Researcher: The target is a P-loop containing nucleoside triphosphate hydrolase protein from leotiomyceta.

Target sequence: MAAKSQPLFVYINGYPGVGKLSVARELRAILPNTKVFDNHNLIDATSSIYERGMPEYQPLRRQMRRVVLDSIATSESTREITWIFTDQQSSDETGASAAQDYAAAAQARQSSFVSIILTCDLEENVRRLTFASRGGESNTKLTDVDILHHIRDTEDIYHFGGELEIEIDVTHKAPDVVAREIEKFIGSSKAM

Starting minibinder: SNSLIAQLFKGSGMTADEQEAESKRKFIEAYKRQGKTDSEEYREAYKAVQSGSEKVILAFNAKLRNIKNSELYKLLLDFIAKLLRQ

The two are predicted to dock like this:
Amino acid sequence: MAAKSQPLFVYINGYPGVGKLSVARELRAILPNTKVFDNHNLIDATSSIYERGMPEYQPLRRQMRRVVLDSIATSESTREITWIFTDQQSSDETGASAAQDYAAAAQARQSSFVSIILTCDLEENVRRLTFASRGGESNTKLTDVDILHHIRDTEDIYHFGGELEIEIDVTHKAPDVVAREIEKFIGSSKAM
Amino acid sequence: SNSLIAQLFKGSGMTADEQEAESKRKFIEAYKRQGKTDSEEYREAYKAVQSGSEKVILAFNAKLRNIKNSELYKLLLDFIAKLLRQ
């Protein structure tokens, strides 16, 4: 009789345009009883009320993140669900704190926390970013690329460290291939 | 990262709001040093930066193509990156 897989948290981090949500959706399709919670849900809810530059934006977004995570961590209704989170958090104090909220929720739930960092070569990251961009003028797309270059030059993606973290280079990999690598990593880590 | 650019723009213990405000201040001060405080360009830059609107700021940034790859443009990119922080 095969042992039942334990529910866990999977946290997928990386620069803009590397394919985090696509990978999350493919992973949901192959893991049992799994849901995805994309950080854009929090961004969209908050931005419906406040523009990003308003002083209320960041405090409200942080409070909503904590309320959602607390509900997931403490409700019996969600206890048997594996949760996949997507995020973009840098290694500075603010980014580390935001990422750590997810790990803290896993700890409160007494669930394993698996950290996935998706990396991508610059040229492919640019290609993916510009393909995924909504319609607009050529100058707007060039500005998005300039922003990506700046982010990659000035921010490092947050790493939790330890044995339950893996970096996966996605430059030449489709999302379903990446999802299977994550599944394999989860399986081998739980056996330990 | 250890790049010169990354070191220049690191927020040494600042909150997200403080980092955003500091980036905005640096942009405005750099624009003032170029002696353009009474120009239409400065008024447009100031309005865009102060609006707090991603859409307005990105539209304005596209208009600045003549100064792309300048130090002023890099300061604007840093402010935009801070504003769009997830």
């Amino acid at each position: 009789m095969a042992a039942k897989s334990q529910p866990l948290f999977v946290y997928i981090n990386g620069y803009p345009g590397v394919g985090k949500l696509s990978v999350a959706r493919e992973l949901r399709a192959i893991l049992p009883n799994t849901k995805v919670f994309d950080n854009h849900n929090l961004i969209d809810a908050t931005s419906s009320i406040y523009e990003r530059g308003m002083p209320e934006y960041q405090p409200l977004r942080r409070q909503m993140r904590r309320v959602v995570l607390d509900s997931i961590a403490t409700s019996e209704s969600t206890r048997e669900i594996t949760w996949i989170f997507t995020d973009q958090q840098s290694s500075d104090e603010t980014g580390a704190s935001a990422a750590q909220d997810y790990a803290a929720a896993a700890q409160a739930r007494q669930s394993s926390f698996v950290s996935i960092i998706l990396t991508c070569d610059l040229e492919e990251n640019v290609r993916r970013l510009t393909f995924a961009s909504r319609g607009g003028e050529s100058n707007t797309k060039l500005t998005d690329v300039d922003i990506l270059h700046h982010i990659r030059d000035t921010e490092d993606i947050y790493h939790f460290g330890g044995e339950l973290e893996i970096e996966i280079d996605v430059t030449h990999k489709a999302p379903d291939v990446v999802a299977r690598e994550i599944e394999k990593f989860i399986g081998s880590s739980k056996a330990m | 990262s250890n790049s010169l650019i990354a070191q220049l723009f690191k927020g040494s213990g600042m909150t997200a709001d403080e980092q955003e405000a500091e980036s905005k201040r640096k942009f405005i001060e750099a624009y003032k040093r170029q002696g353009k405080t009474d120009s239409e360009e400065y008024r447009e830059a100031y309005k865009a930066v102060q609006s707090g609107s991603e859409k307005v700021i990105l539209a304005f940034n596209a208009k600045l193509r003549n100064i792309k790859n300048s130090e002023l443009y890099k300061l604007l990119l840093d402010f935009i990156a801070k504003l769009l922080r997830q």

Modeller: Every structure and outcome here is a computed prediction, with nothing measured in a lab.

Researcher: Would the binder with Tyr73 to Met outcompete the starting design, our reference, for the target?

Modeller: Plausibly not; they look evenly matched in the prediction. Tyr73, in helix 5, lies against the target's Asp146 and hydrogen bonds to it. Met lacks the hydroxyl and finds no lasting contact, so that bond seems dispensable. We keep Tyr.

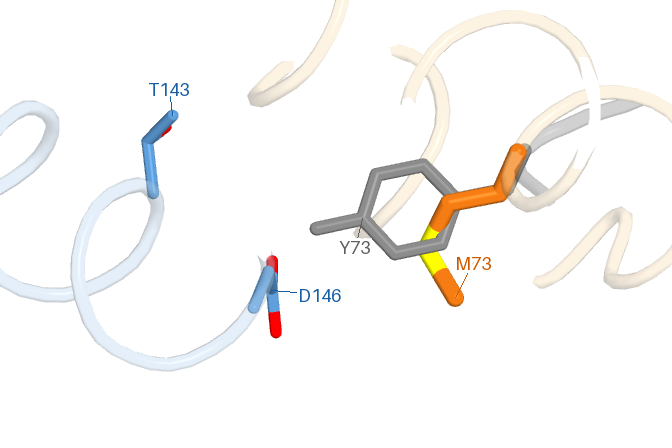
Tyr73 to Met near the target's Thr143 and Asp146, with the old side chain gray, the new one orange and target residues blue. Dashes in these pictures mark polar contacts in a single prediction; only those that persist from model to model count as bonds in the text.

Researcher: Should I expect Leu77 to Phe to boost binding?

Modeller: No, expect a steep decline. Leu77, also in helix 5, nestles against the target's Asp146, Ile147 and His150. With Phe, the binder cannot be placed reliably, which suggests the site has no room for a rigid aromatic ring.

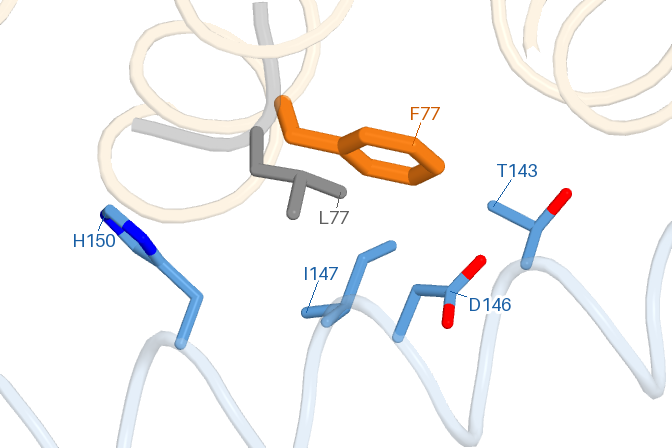
Leu77 to Phe, with the target's Thr143, Asp146, Ile147 and His150.

Researcher: Do Ala6 to Ser, Lys68 to Leu and Leu84 to Phe together make a weaker binder?

Modeller: Not weaker, just equivalent, as modelled. Position 6 in helix 1 loses its contact with the target's Thr154. Loop position 68 loses its salt bridge to the target's Asp146, but the binder's Arg65 forms one instead. Phe84 keeps a backbone hydrogen bond to the target's Arg52 and adds packing there. Gains and losses may cancel, and the reference stays.

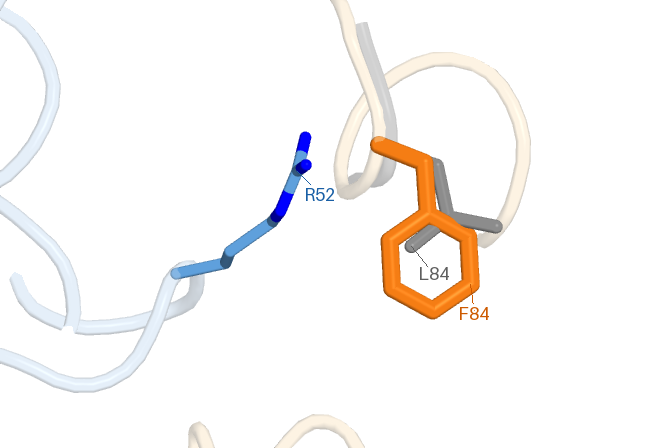
Leu84 to Phe beside the target's Arg52.

Researcher: Would the Leu84 to Glu variant outcompete the reference?

Modeller: No, it is predicted to lose. Leu84, at the end of helix 5, bonds to the target's Arg52 through its backbone, which Glu could also do, yet the docking becomes uncertain. Since Phe is tolerated in the previous round, this position may prefer a hydrophobic side chain.

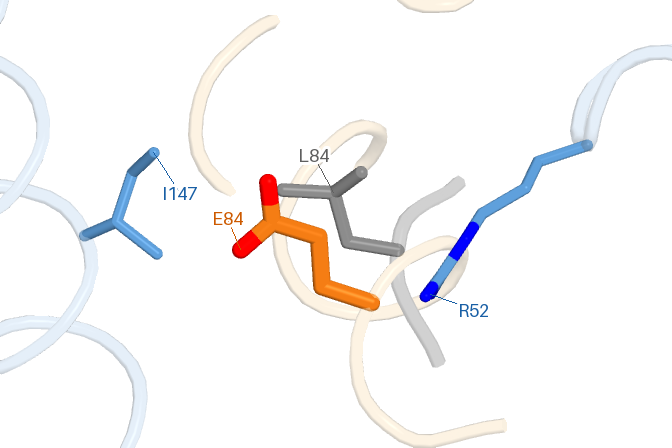
Leu84 to Glu, with the target's Arg52 and Ile147.

Researcher: Should I expect a boost from Ser53 to Tyr?

Modeller: No, expect a decline. This loop serine only grazes the target's Glu51, and Tyr leaves the binding arrangement unresolved. A large ring may crowd the loop's approach.

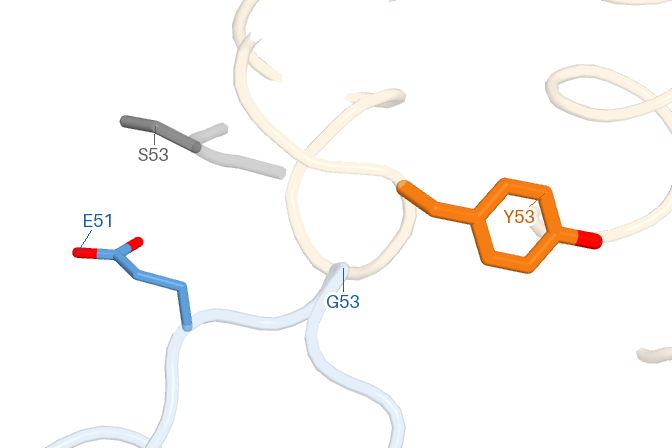
Ser53 to Tyr, overlaid on the earlier pose, with the target's Glu51 and Gly53.

Researcher: Might Leu83 to Gln weaken the binder?

Modeller: Yes, it is predicted to be weaker. Leu83, in helix 5, rests against the target's Arg52, and with Gln no dependable complex emerges. Arginine has a hydrocarbon stretch beneath its charged tip, which probably suits leucine better than a polar amide.

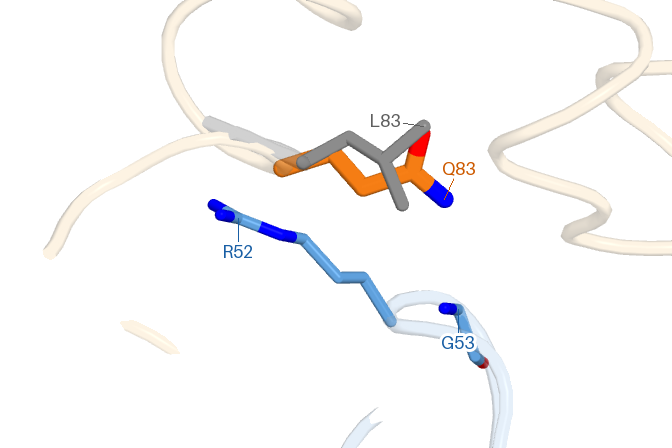
Leu83 to Gln, with the target's Arg52 and Gly53.

Researcher: Would Ala81 to Asn beat the reference?

Modeller: No, the prediction has it losing. Ala81, in helix 5, lightly brushes the target's His150 and Ile151. The Asn variant's placement is doubtful, perhaps because Asn is larger, more polar and less suited to a helix.

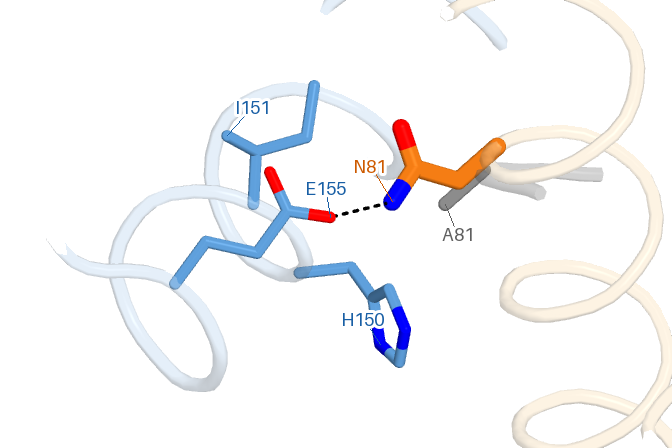
Ala81 to Asn, with the target's His150, Ile151 and Glu155.

Researcher: Is Gly52 to Tyr likely to boost binding?

Modeller: No, expect a large drop. The binder's loop residue Gly52 makes a backbone-to-backbone hydrogen bond with the target's Gly53, and Tyr gives no convincing docked structure. So close an approach may depend on glycine's small size or backbone freedom.

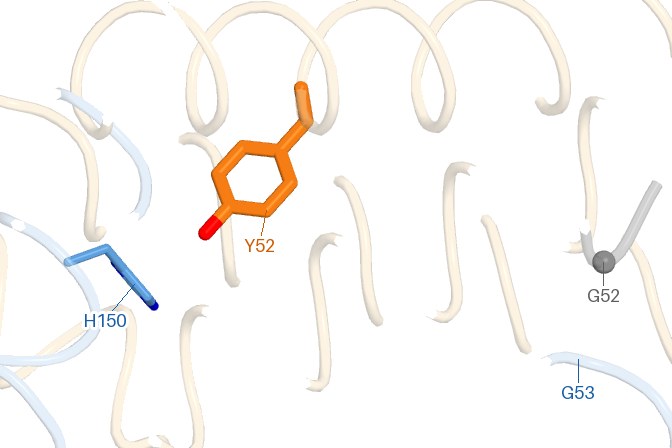
Gly52 to Tyr, overlaid on the earlier pose, with the target's Gly53 and His150.

Researcher: Can you tell me whether Glu20 to Leu weakens binding?

Modeller: Not weaker; predicted stronger, in fact, and this becomes the reference. Glu20, in helix 2, skims the target's Arg52 and Gly53, while Leu skims only Gly53. The binder's Ala16, Arg85 and Gln86 gain interactions with the target's Gln58, Thr94 and Gln88 respectively, although the binder's Gly52 loses its backbone bond. Removing a charge at the rim may let the binder settle differently.

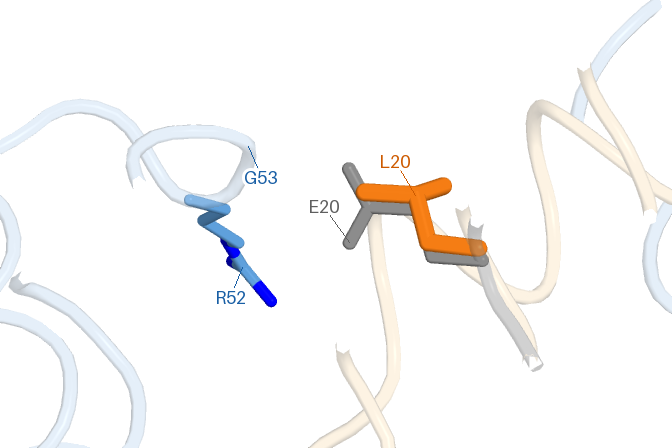
Glu20 to Leu, with the target's Arg52 and Gly53.

Researcher: Would Asp78 to Gln outcompete this new reference?

Modeller: No, it is expected to lose. Asp78, in helix 5, both touches the target's His150 and hydrogen bonds to it. Gln still touches but loses the bond, and the binder shifts. The short carboxylate probably meets the histidine better than a longer, neutral amide.

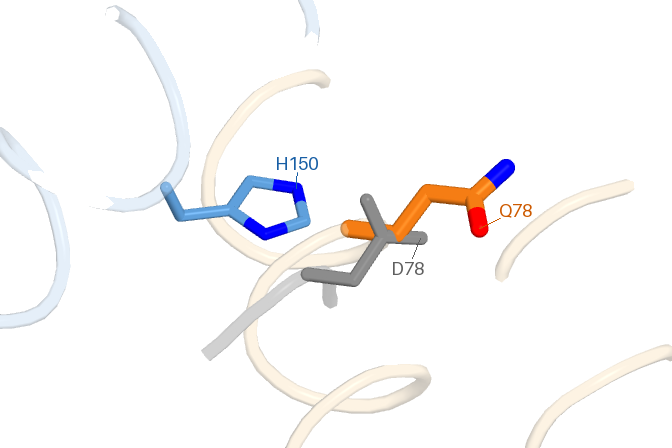
Asp78 to Gln beside the target's His150.

Researcher: Should I expect Lys68 to Ile to boost binding?

Modeller: Yes, a boost is predicted, and Ile68 joins the reference. Lys68 has no stable target contact in the Leu20 design, and neither does Ile. Other contacts rearrange: among the gains, the binder's Gly52 recovers its bond, its Leu83 backbone bonds to the target's Arg52, and its Arg85 pairs with the target's Glu155. The effect seems indirect, perhaps through the loop's shape.

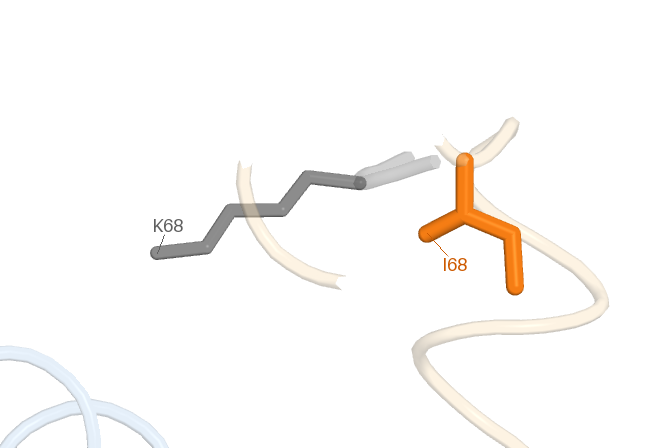
Lys68 to Ile, with the old binder overlaid on the new pose.

Researcher: Does Leu75 to Gln make a weaker binder?

Modeller: Yes, far weaker in the prediction. Leu75 has no persistent contact with the target, yet Gln leaves the complex poorly defined. The leucine may brace helix 5 against the rest of the binder, a job that favors a hydrophobic residue.

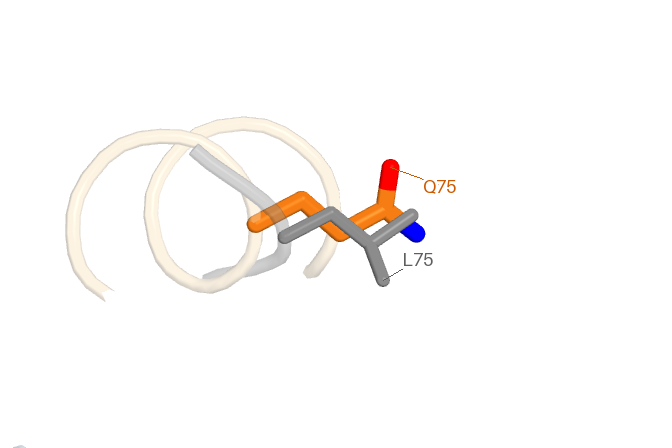
Leu75 to Gln in the binder.

Researcher: Would the Phe60 to Gln variant outcompete the reference?

Modeller: No, as modelled it would lose. Neither residue at this helix 4 position engages the target steadily, but the binder's Leu83 and Gln86 lose backbone bonds to the target's Arg52 and Asn39 respectively. Removing the ring may alter the binder's internal packing.

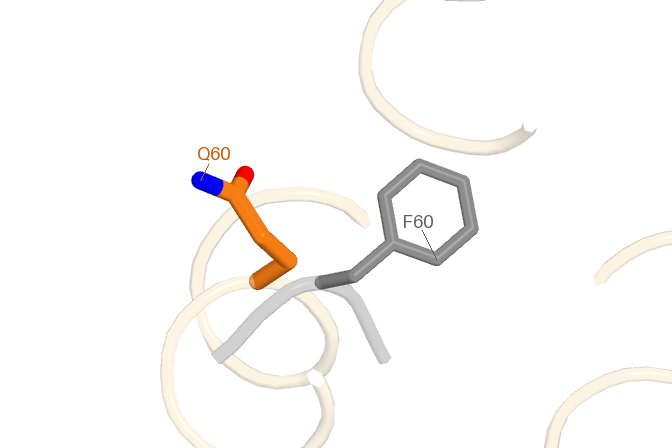
Phe60 to Gln in the binder.

Researcher: Should I expect a boost from Tyr42 to Phe, Gln50 to Glu and Phe60 to Gln together?

Modeller: Yes, a boost is predicted, and all three enter the reference. None holds a target contact, either in helix 3 (42 and 50) or helix 4 (60). The binder's Leu20, Glu54 and Arg85 gain packing with the target's Gly53, Arg52 and Thr94 respectively, while the bridge to the target's Glu155 goes. Since Gln60 alone does worse, one or both helix 3 mutations presumably compensate, but their shares cannot be separated.

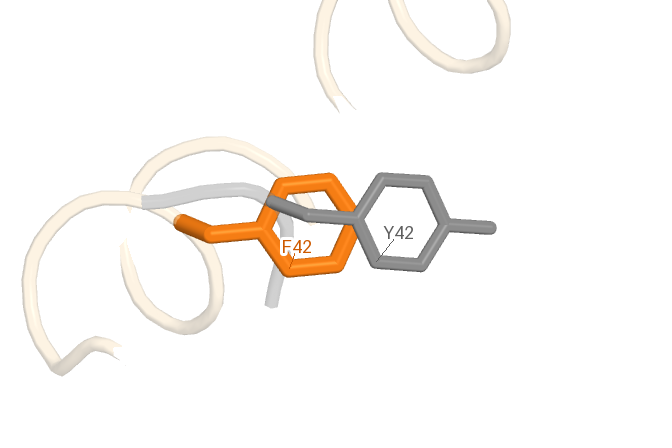
Tyr42 to Phe in the binder.

Researcher: I wonder whether Ile68 to Pro weakens the binder.

Modeller: Yes, it is predicted to be much weaker. Position 68 still has no steady target partner, but hydrogen bonds reshuffle elsewhere, and the one from the binder's Gly52 to the target's Gly53 disappears. That hardly explains so large a drop. Unlike Lys, Leu or Ile, proline locks its backbone into a ring, which may distort the loop.

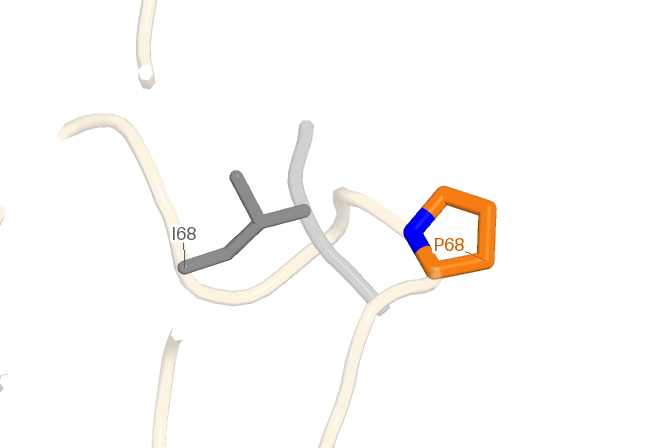
Ile68 to Pro, with the old binder overlaid on the new pose.

Researcher: Would Ser53 to Asp outcompete the reference?

Modeller: Plausibly not; they are modelled as evenly matched, so Ser stays. Both lie against the target's Glu51, and Asp brings a like charge close without evident cost. Given the earlier Tyr result, size may matter more than charge here.

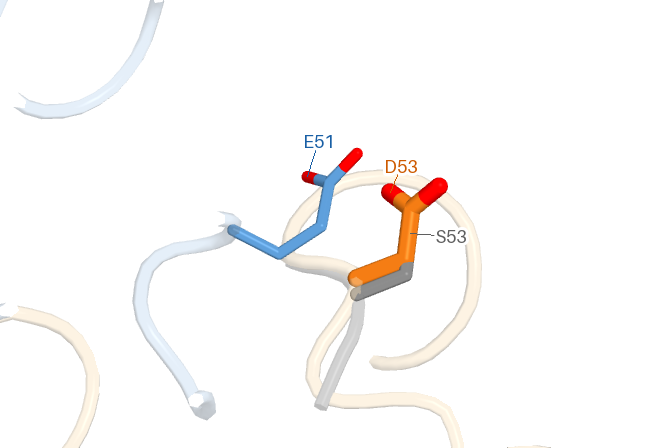
Ser53 to Asp beside the target's Glu51.

Researcher: Should I expect Gly13 to His to boost binding?

Modeller: No, expect no real change. This loop glycine hardly reaches the target's Glu93, whereas His leans on it and adds a hydrogen bond. However, the binder's Met14, Asp78 and Gln86 lose hydrogen bonds, which may offset the gain. Gly stays.

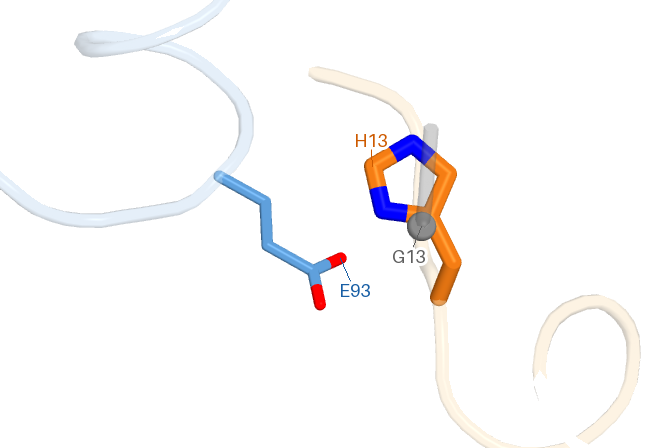
Gly13 to His beside the target's Glu93.

Researcher: Which design is best overall?

Modeller: The one carrying Glu20 to Leu, Tyr42 to Phe, Gln50 to Glu, Phe60 to Gln and Lys68 to Ile. It is predicted to be far better than the start, with a confidently modelled interface.

Final sequence: SNSLIAQLFKGSGMTADEQLAESKRKFIEAYKRQGKTDSEEFREAYKAVESGSEKVILAQNAKLRNIINSELYKLLLDFIAKLLRQ

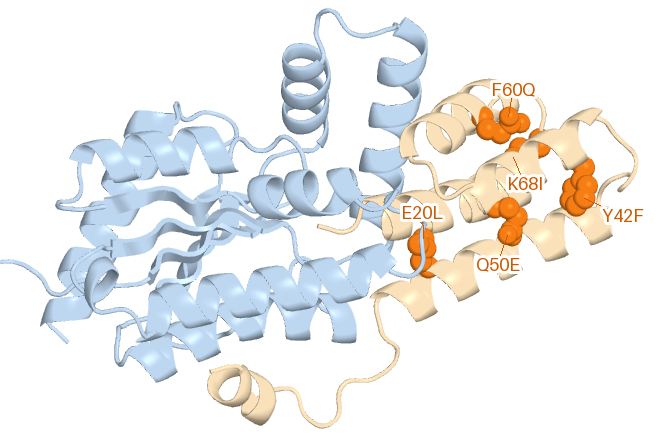
The final complex, with the target pale blue, the binder pale orange and side chains that differ from the start as orange spheres.

Researcher: What does this target want from a binder?

Modeller: The predictions favor an interface built around helix 5. Aliphatic Leu77 and Ile80 meet the patch around the target's Ile147, and a short, acidic Asp78 meets the target's His150. Position 81 does better small, and 83 and 84 hydrophobic beside the target's Arg52. In the binder's tail, Arg85 pairs with the target's Asp92, and Gln86 reaches the target's His40, Ile43, Arg61, Gln88 and Gln89, though no mutation tests either.

They also favor glycine at binder position 52 and a small residue at 53, close to the target's Glu51 to Gly53 loop. The gains come from the rim or beyond it: Leu20, Ile68 and the combination of Phe42, Glu50 and Gln60. They disfavor aromatic bulk at binder positions 52, 53 and 77, polar replacements at 75, 81, 83 and 84, Gln at 78 and proline at 68.